Designing a nanobody against a mycobacterial anti-sigma factor antagonist

A protein surface that mixes nonpolar, hydroxyl and charged side chains poses a problem for any binder: covering it displaces water, and polar groups that lose water need new partners. The mostly helical site considered here, on an anti-sigma factor antagonist from Mycobacteriales, is such a surface. All structures and binding effects described below are computed, and however reasonable they seem, none has been measured.

The target sequence is: MTIDNAQPSSLVVLVTRKGSTTVVSVRGVVDLQTAPQLTESIDAVLAENVPTTLIVDLTDVSFLASVGMTVLIEVSRRVADTANFAVVADGPSTKRPMTLMGIDQMITVYTDLDAALAAVPSSGE

The starting nanobody is: EVQLLESGGGEVQPGGSLRLSCAASGFTFSDYSISWYRQAPGKQREWVSIIFPSGGTLYAESVKGRFTISRDNAKNTLYLQMSSLRAEDTAVYYCARFGGGGGSASGGGFDGYWGQGTLVTVKP

In silico complex, binder last:
């Protein structure tokens, strides 16, 4: 264990598909070091199959820097004509900085995954 | 050294127009998203508009149809064309570099770069 670095920046991205909805679950820290990994993970999802609804779930993100907010805004714009896009964020590490910077005026943000999933049309897949 | 310097503010009558500029230096301007924010006296800072490296734009609902953000990458300058101005548009307007550099954001808050601001006053 290093004396001065007990928690290095790390990011885990898990992808779950549920019908025409894809949920990208993000865990850890989204900062300058990890934002490229988030971008690459989302790019891979979209290259494989563009879903009708794309949700990025930040529930397990412990820190969200402004560079991570830029990734989310750019994804939203990239899919604007092809998919519904939303972010799940709640709490002081994600929702509060997003609200302070007006991100919730740029993209749709829900406070929990169930709320985001309930907003998706569920019939006629 | 990253610097952002706003200009073009002033007094205007309701229904009038102003064009704000933000001169940028110290970074590769064309690589970054740049935003306008505003802060009225005694109120919280409010997002107004953003322009991306691609040239795409987004606007707050309160300014859609009245304000136009643009950039001139050859001049390293961001613009905000404001029209149909209203009393509620009275504020100090700031440009901010969004995303990228600025190091760790440990401790929370916005970790981008801000200008000094330019005052827009819409007379009652």
């Amino acid at each position: 264990m290093t004396i001065d670095n007990a928690q290095p920046s790390s990011l885990v991205v898990l992808v779950t598909r549920k019908g025409s909805t894809t949920v990208v679950s993000v865990r850890g820290v989204v900062d300058l070091q990890t934002a490229p990994q988030l971008t690459e993970s989302i790019d891979a999802v979209l290259a494989e199959n563009v879903p009708t609804t794309l949700i990025v779930d930040l529930t397990d993100v412990s820190f969200l820097a402004s560079v991570g907010m830029t990734v989310l805004i750019e994804v939203s714009r990239r899919v604007a004509d092809t998919a519904n896009f939303a972010v799940v964020a709640d709490g002081p590490s994600t929702k509060r900085p997003m609200t302070l910077m007006g991100i919730d005026q740029m993209i749709t943000v829900y406070t929990d995954l169930d709320a985001a999933l309930a907003a998706v049309p569920s019939s006629g897949e | 050294e990253v610097q952002l310097l706003e200009s073009g503010g002033g007094e205007v009558q309701p229904g009038g127009s102003l064009r704000l500029s933000c001169a940028a230096s110290g970074f590769t301007f064309s690589d970054y998203s740049i935003s306008w924010y505003r802060q009225a006296p005694g109120k919280q800072r409010e997002w107004v508009s953003i322009i991306f490296p691609s040239g795409g734009t987004l606007y707050a609902e309160s300014v859609k149809g009245r304000f136009t953000i643009s950039r001139d990458n050859a001049k390293n300058t961001l613009y905000l064309q404001m029209s149909s101005l209203r009393a509620e548009d009275t504020a100090v307007y700031y440009c901010a570099r969004f995303g990228g550099g600025g190091g760790s954001a440990s401790g929370g808050g916005f970790d981008g770069y801000w200008g000094q601001g330019t005052l827009v006053t819409v007379k009652p």

Residues are numbered sequentially along each chain, without an antibody scheme, and belong to the nanobody unless assigned to the target. At the start, framework residues Y37 and W114 join F98 and F110 of CDR3 around target M101, W47 lies against target Q105 and M106, and F52 of CDR2 covers target I73, E74 and R77. Each variant is compared with the reference, the best design so far.

F110G, in CDR3, is predicted to impair binding severely. The change removes a ring that rests on target M101, and the variant has no reliable bound arrangement. In this sequence, the ring may help to anchor a flexible, glycine-rich loop. The starting design remains the reference.

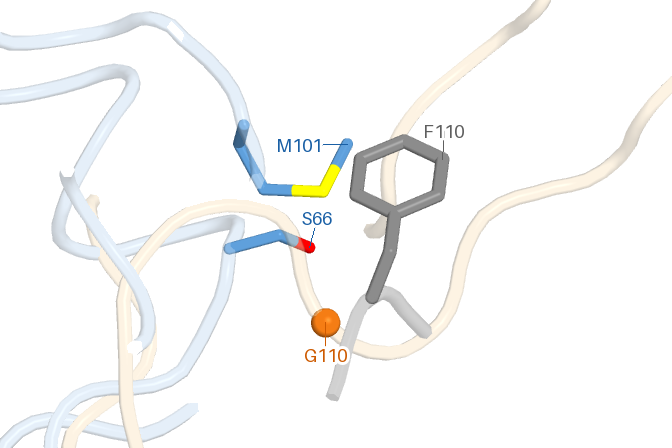
F110G is overlaid on the reference pose near target S66 and M101, with the old side chain in gray, the new residue in orange and target residues in blue. Each close-up shows one of several predicted models, with close polar atoms joined by dashes; the text follows the consensus of the predictions, so the two can differ.

S33L/S54D/G101L is predicted to improve binding and becomes the reference. In CDR1, S33 only grazes target T70 and E74, whereas leucine fits against target T70 and I73. In CDR2, aspartate turns the marginal contact of S54 with target R77 into a salt bridge. Position 101, in CDR3, has no stable contact before or after. Meanwhile, I50 gains target M106 and L58 leaves target R77. Both nonpolar burial and charge pairing plausibly help, but their contributions cannot be separated.

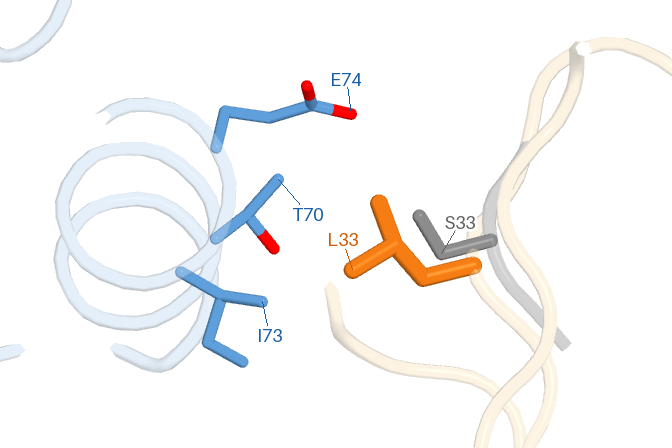
S33L is shown with target T70, I73 and E74.

With L33F/G99Y/A105Y, predicted binding is greatly reduced, and the changes are dropped. In the reference, L33 meets target T70 and I73, while in CDR3 the G99 backbone hydrogen-bonds to target S66 and A105 brushes target D31. The variant cannot be placed with confidence, perhaps because at least one new ring is too bulky.

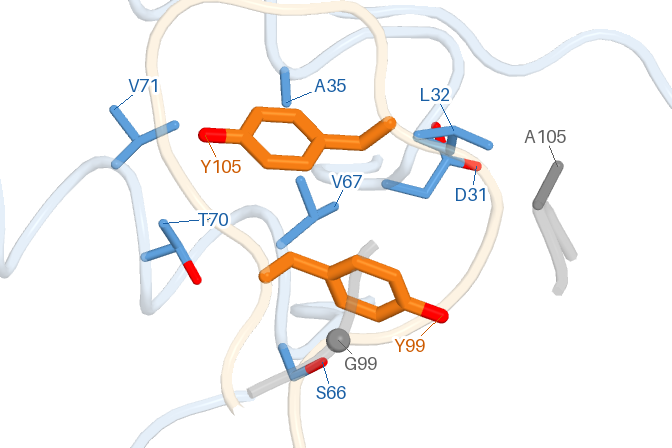
A105Y and G99Y are overlaid on the reference pose with target D31, L32, A35, S66, V67, T70 and V71.

The CDR3 variant F98I/S106R/G109L is predicted to be damaging and is not kept. F98 reaches target M69, I73, M101 and I103, of which isoleucine retains only M101. Position 106 still lacks a steady partner, and position 109 trades a glancing contact with target P97 for one with target L100. The nanobody shifts: R45 gains hydrogen bonds to target L100 and Q105, as W47 does to the latter, while G99 loses its bond to target S66. These gains apparently fail to offset the losses.

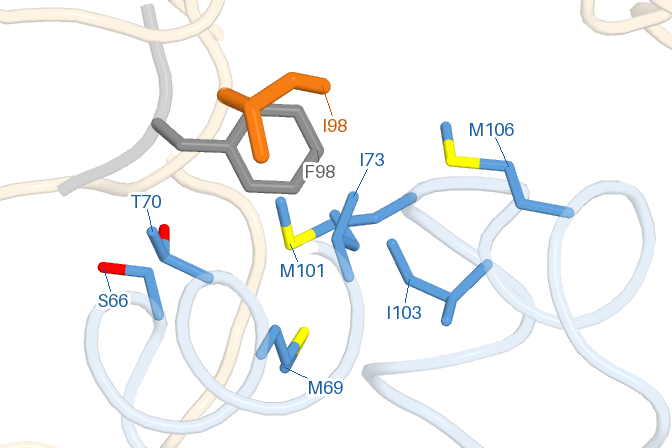
F98I is shown among target M69, I73, M101, I103 and their neighbours.

G56S/F98T/D111L is predicted to impair binding greatly, so the reference stands. Beforehand, G56 in CDR2 skims target R77, F98 occupies its nonpolar patch, and D111 in CDR3 lies against target M101. No dependable complex emerges afterwards. Small, polar threonine seems a poor substitute for the ring, although the other changes may contribute.

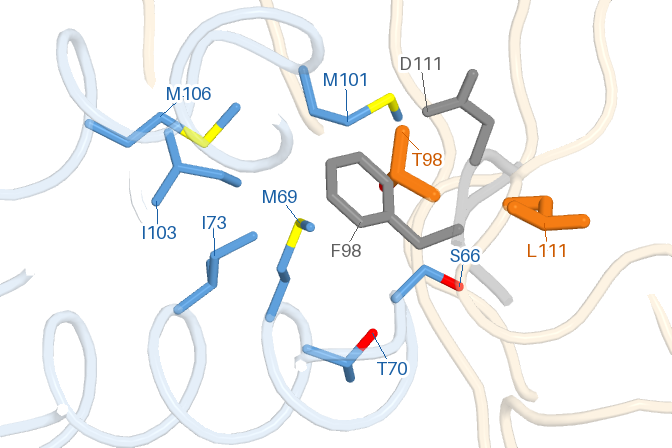
F98T and D111L are overlaid on the reference pose near target S66, M69, I73, M101 and I103.

Predicted binding is also sharply reduced for I50T/G99E/G112S, which is discarded. In the reference, I50 in CDR2 contacts target M106, G99 bonds to target S66, and G112 in CDR3 lightly touches that same serine. The variant finds no well-defined position. Reduced nonpolar contact and crowding of the loop are both possible causes.

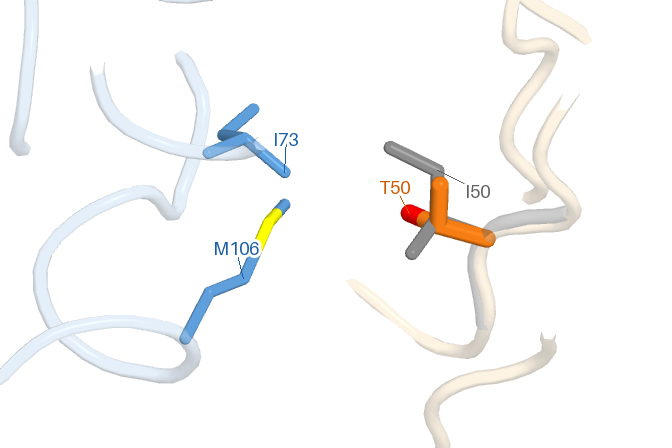
I50T is overlaid on the reference pose beside target I73 and M106.

F110G, now made alongside S33L/S54D/G101L, is predicted to improve binding and is carried forward. Here the contact made by F110 is a backbone-to-backbone hydrogen bond with target S66, in place of its original packing against target M101. Glycine leaves only a light touch on target S66, and F52 loses target E74, so the contacts do not explain the gain. The contrast with the earlier result suggests that the ring becomes dispensable once it no longer rests on the target.

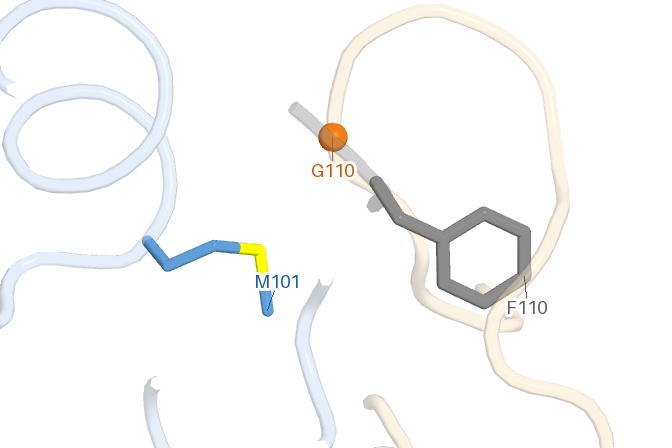
F110G is shown near target M101, with the previous binder overlaid on the new pose.

G99P is predicted to impair binding, and glycine stays. The G99 backbone now hydrogen-bonds to target S66 and T70. Proline, which lacks an amide hydrogen, keeps only the latter bond and presses against target S66 and V67. I50, F52 and L101 gain contacts with target I73, E74 and T70, respectively, but F98 loses target M69. Added contact evidently need not mean a better fit.

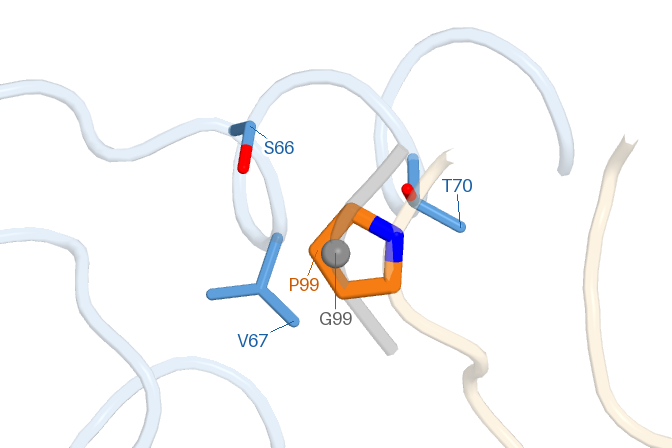
G99P is shown with target S66, V67 and T70.

For G99S, predicted binding is reduced, leaving the reference unchanged. Serine preserves both backbone bonds, adds a hydrogen bond to target S66, and sits against target S66 and V67, while F52 regains target E74. These contacts do not account for the decline; the loop may need a conformation that glycine adopts more easily.

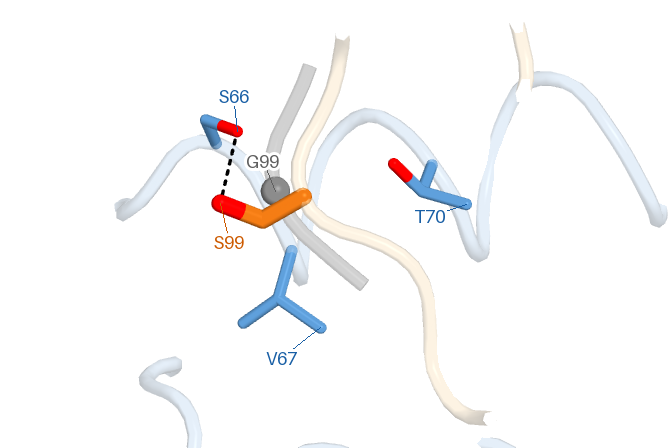
G99S is shown with target S66, V67 and T70.

D54I/G100F/D111S is predicted to be highly damaging and is set aside. Isoleucine cannot maintain the salt bridge to target R77, and phenylalanine adds bulk where G100 of CDR3 just reaches target L32 and V67. Serine replaces an aspartate that now contacts target A65 and S66 and bonds to the latter's backbone. With no credible structure for the variant, the cause remains unresolved.

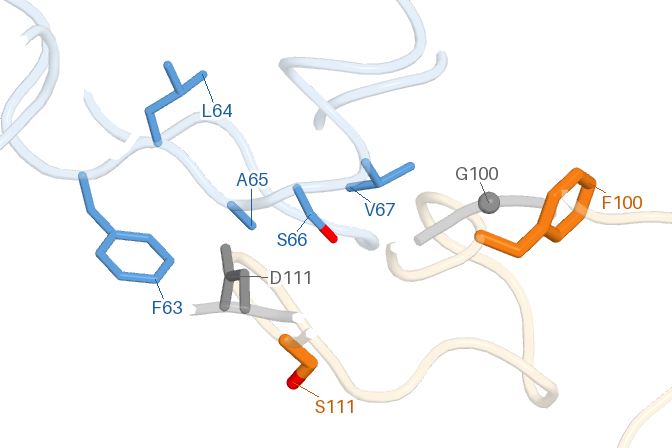
D111S and G100F are overlaid on the reference pose along target F63, L64, A65, S66 and V67.

F52K is predicted to impair binding severely and is rejected. The CDR2 ring lies across target I73 and R77, whereas the lysine variant has no trustworthy placement. Lysine probably covers the isoleucine less well and brings a positive charge close to the arginine.

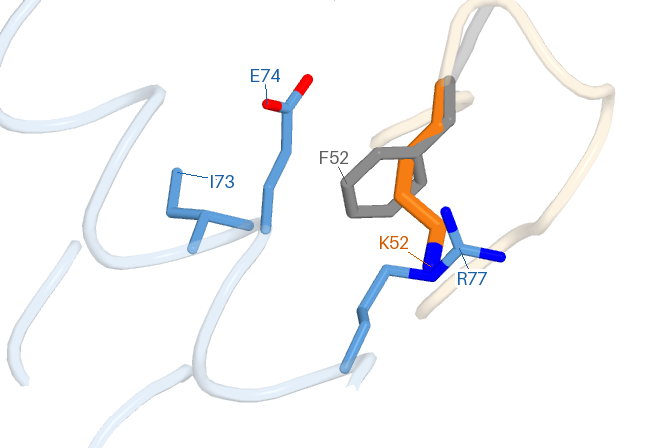
F52K is overlaid on the reference pose beside target I73, E74 and R77.

With F98E, predicted binding is drastically reduced, so phenylalanine is retained. Its ring contacts target M69, I73, M101 and I103, and no convincing complex is obtained with glutamate. Burying a carboxylate among these side chains would likely cost its hydration without supplying a partner.

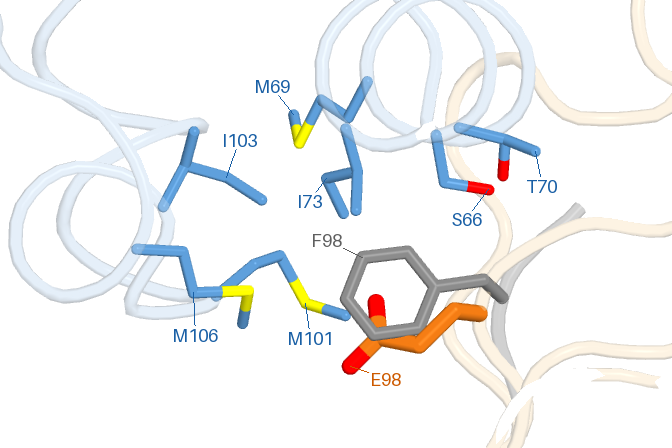
F98E is overlaid on the reference pose among target M69, I73, M101, I103 and their neighbours.

G99A is predicted to be strongly damaging and is not adopted. Alanine contacts target V67 and keeps the backbone bond to target T70, but loses that to target S66. This again suggests a need for glycine's geometry, though the contacts do not show why alanine fares worse than proline.

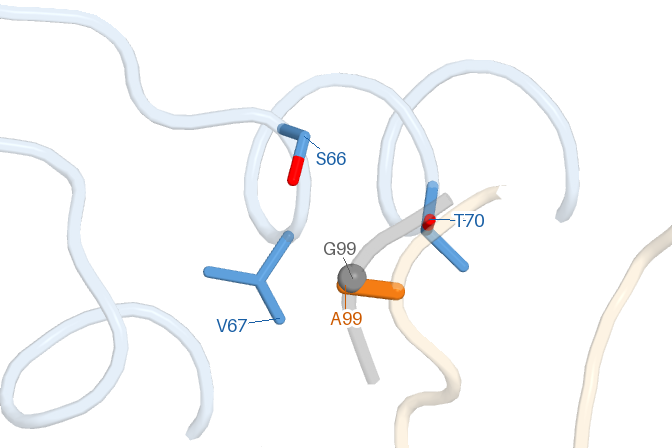
G99A is shown with target S66, V67 and T70.

G100S is predicted to be advantageous and joins the reference. Like glycine, serine makes only faint contact with target L32 and V67, but the G110 backbone gains a hydrogen bond to the backbone of target V67. The benefit may therefore be indirect, arising from the shape of CDR3.

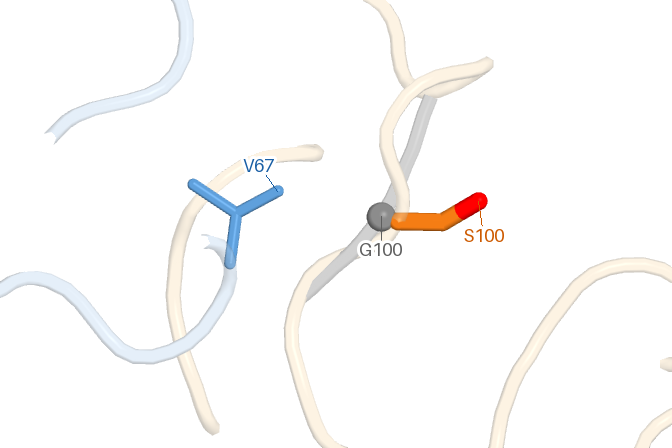
G100S is shown beside target V67.

G99P, made in the presence of S100, is predicted to impair binding and is not retained. Proline again meets target S66 and V67 and keeps the bond to target T70 while losing that to target S66. F98 also loses target M69, and G110 its bond to target V67, suggesting that the disturbance spreads through the loop.

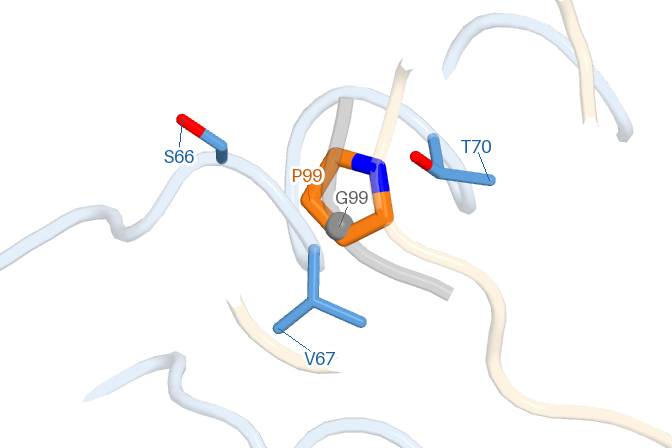
G99P is shown beside target S66, V67 and T70.

The best design overall carries S33L/S54D/G100S/G101L/F110G. Its predicted binding is greatly improved over the start, and its interface is modelled with confidence. L101, initially without a stable partner, now rests against target A35, P36, V67 and V71.

Its sequence is: EVQLLESGGGEVQPGGSLRLSCAASGFTFSDYLISWYRQAPGKQREWVSIIFPDGGTLYAESVKGRFTISRDNAKNTLYLQMSSLRAEDTAVYYCARFGSLGGSASGGGGDGYWGQGTLVTVKP

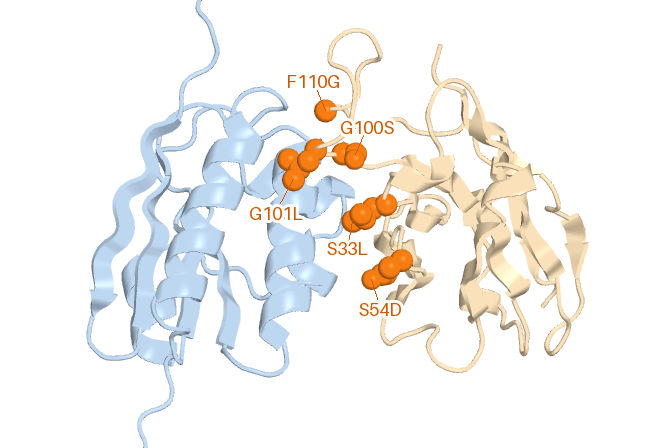
The final complex is shown with the target in pale blue, the binder in pale orange and side chains that differ from the start as orange spheres.

For this target, the predictions favor a nonpolar core with polar contacts around it. Phenylalanine suits position 98, against target M69, I73, M101 and I103, and position 52, against target I73 and R77. Y37 and W114 flank target M101, while W47 and I50 cover target M106. Leucines at 33 and 101 and an aspartate at 54, facing target R77, are favored as a group. In CDR3, the predictions prefer glycine at 99, serine at 100 and, in the improved background, glycine at 110, an arrangement that supports backbone hydrogen bonds to target S66, V67 and T70. They argue against charge in place of either core phenylalanine, against removing F110 while it still rests on target M101, and against every side chain tried at 99, even those that add contacts.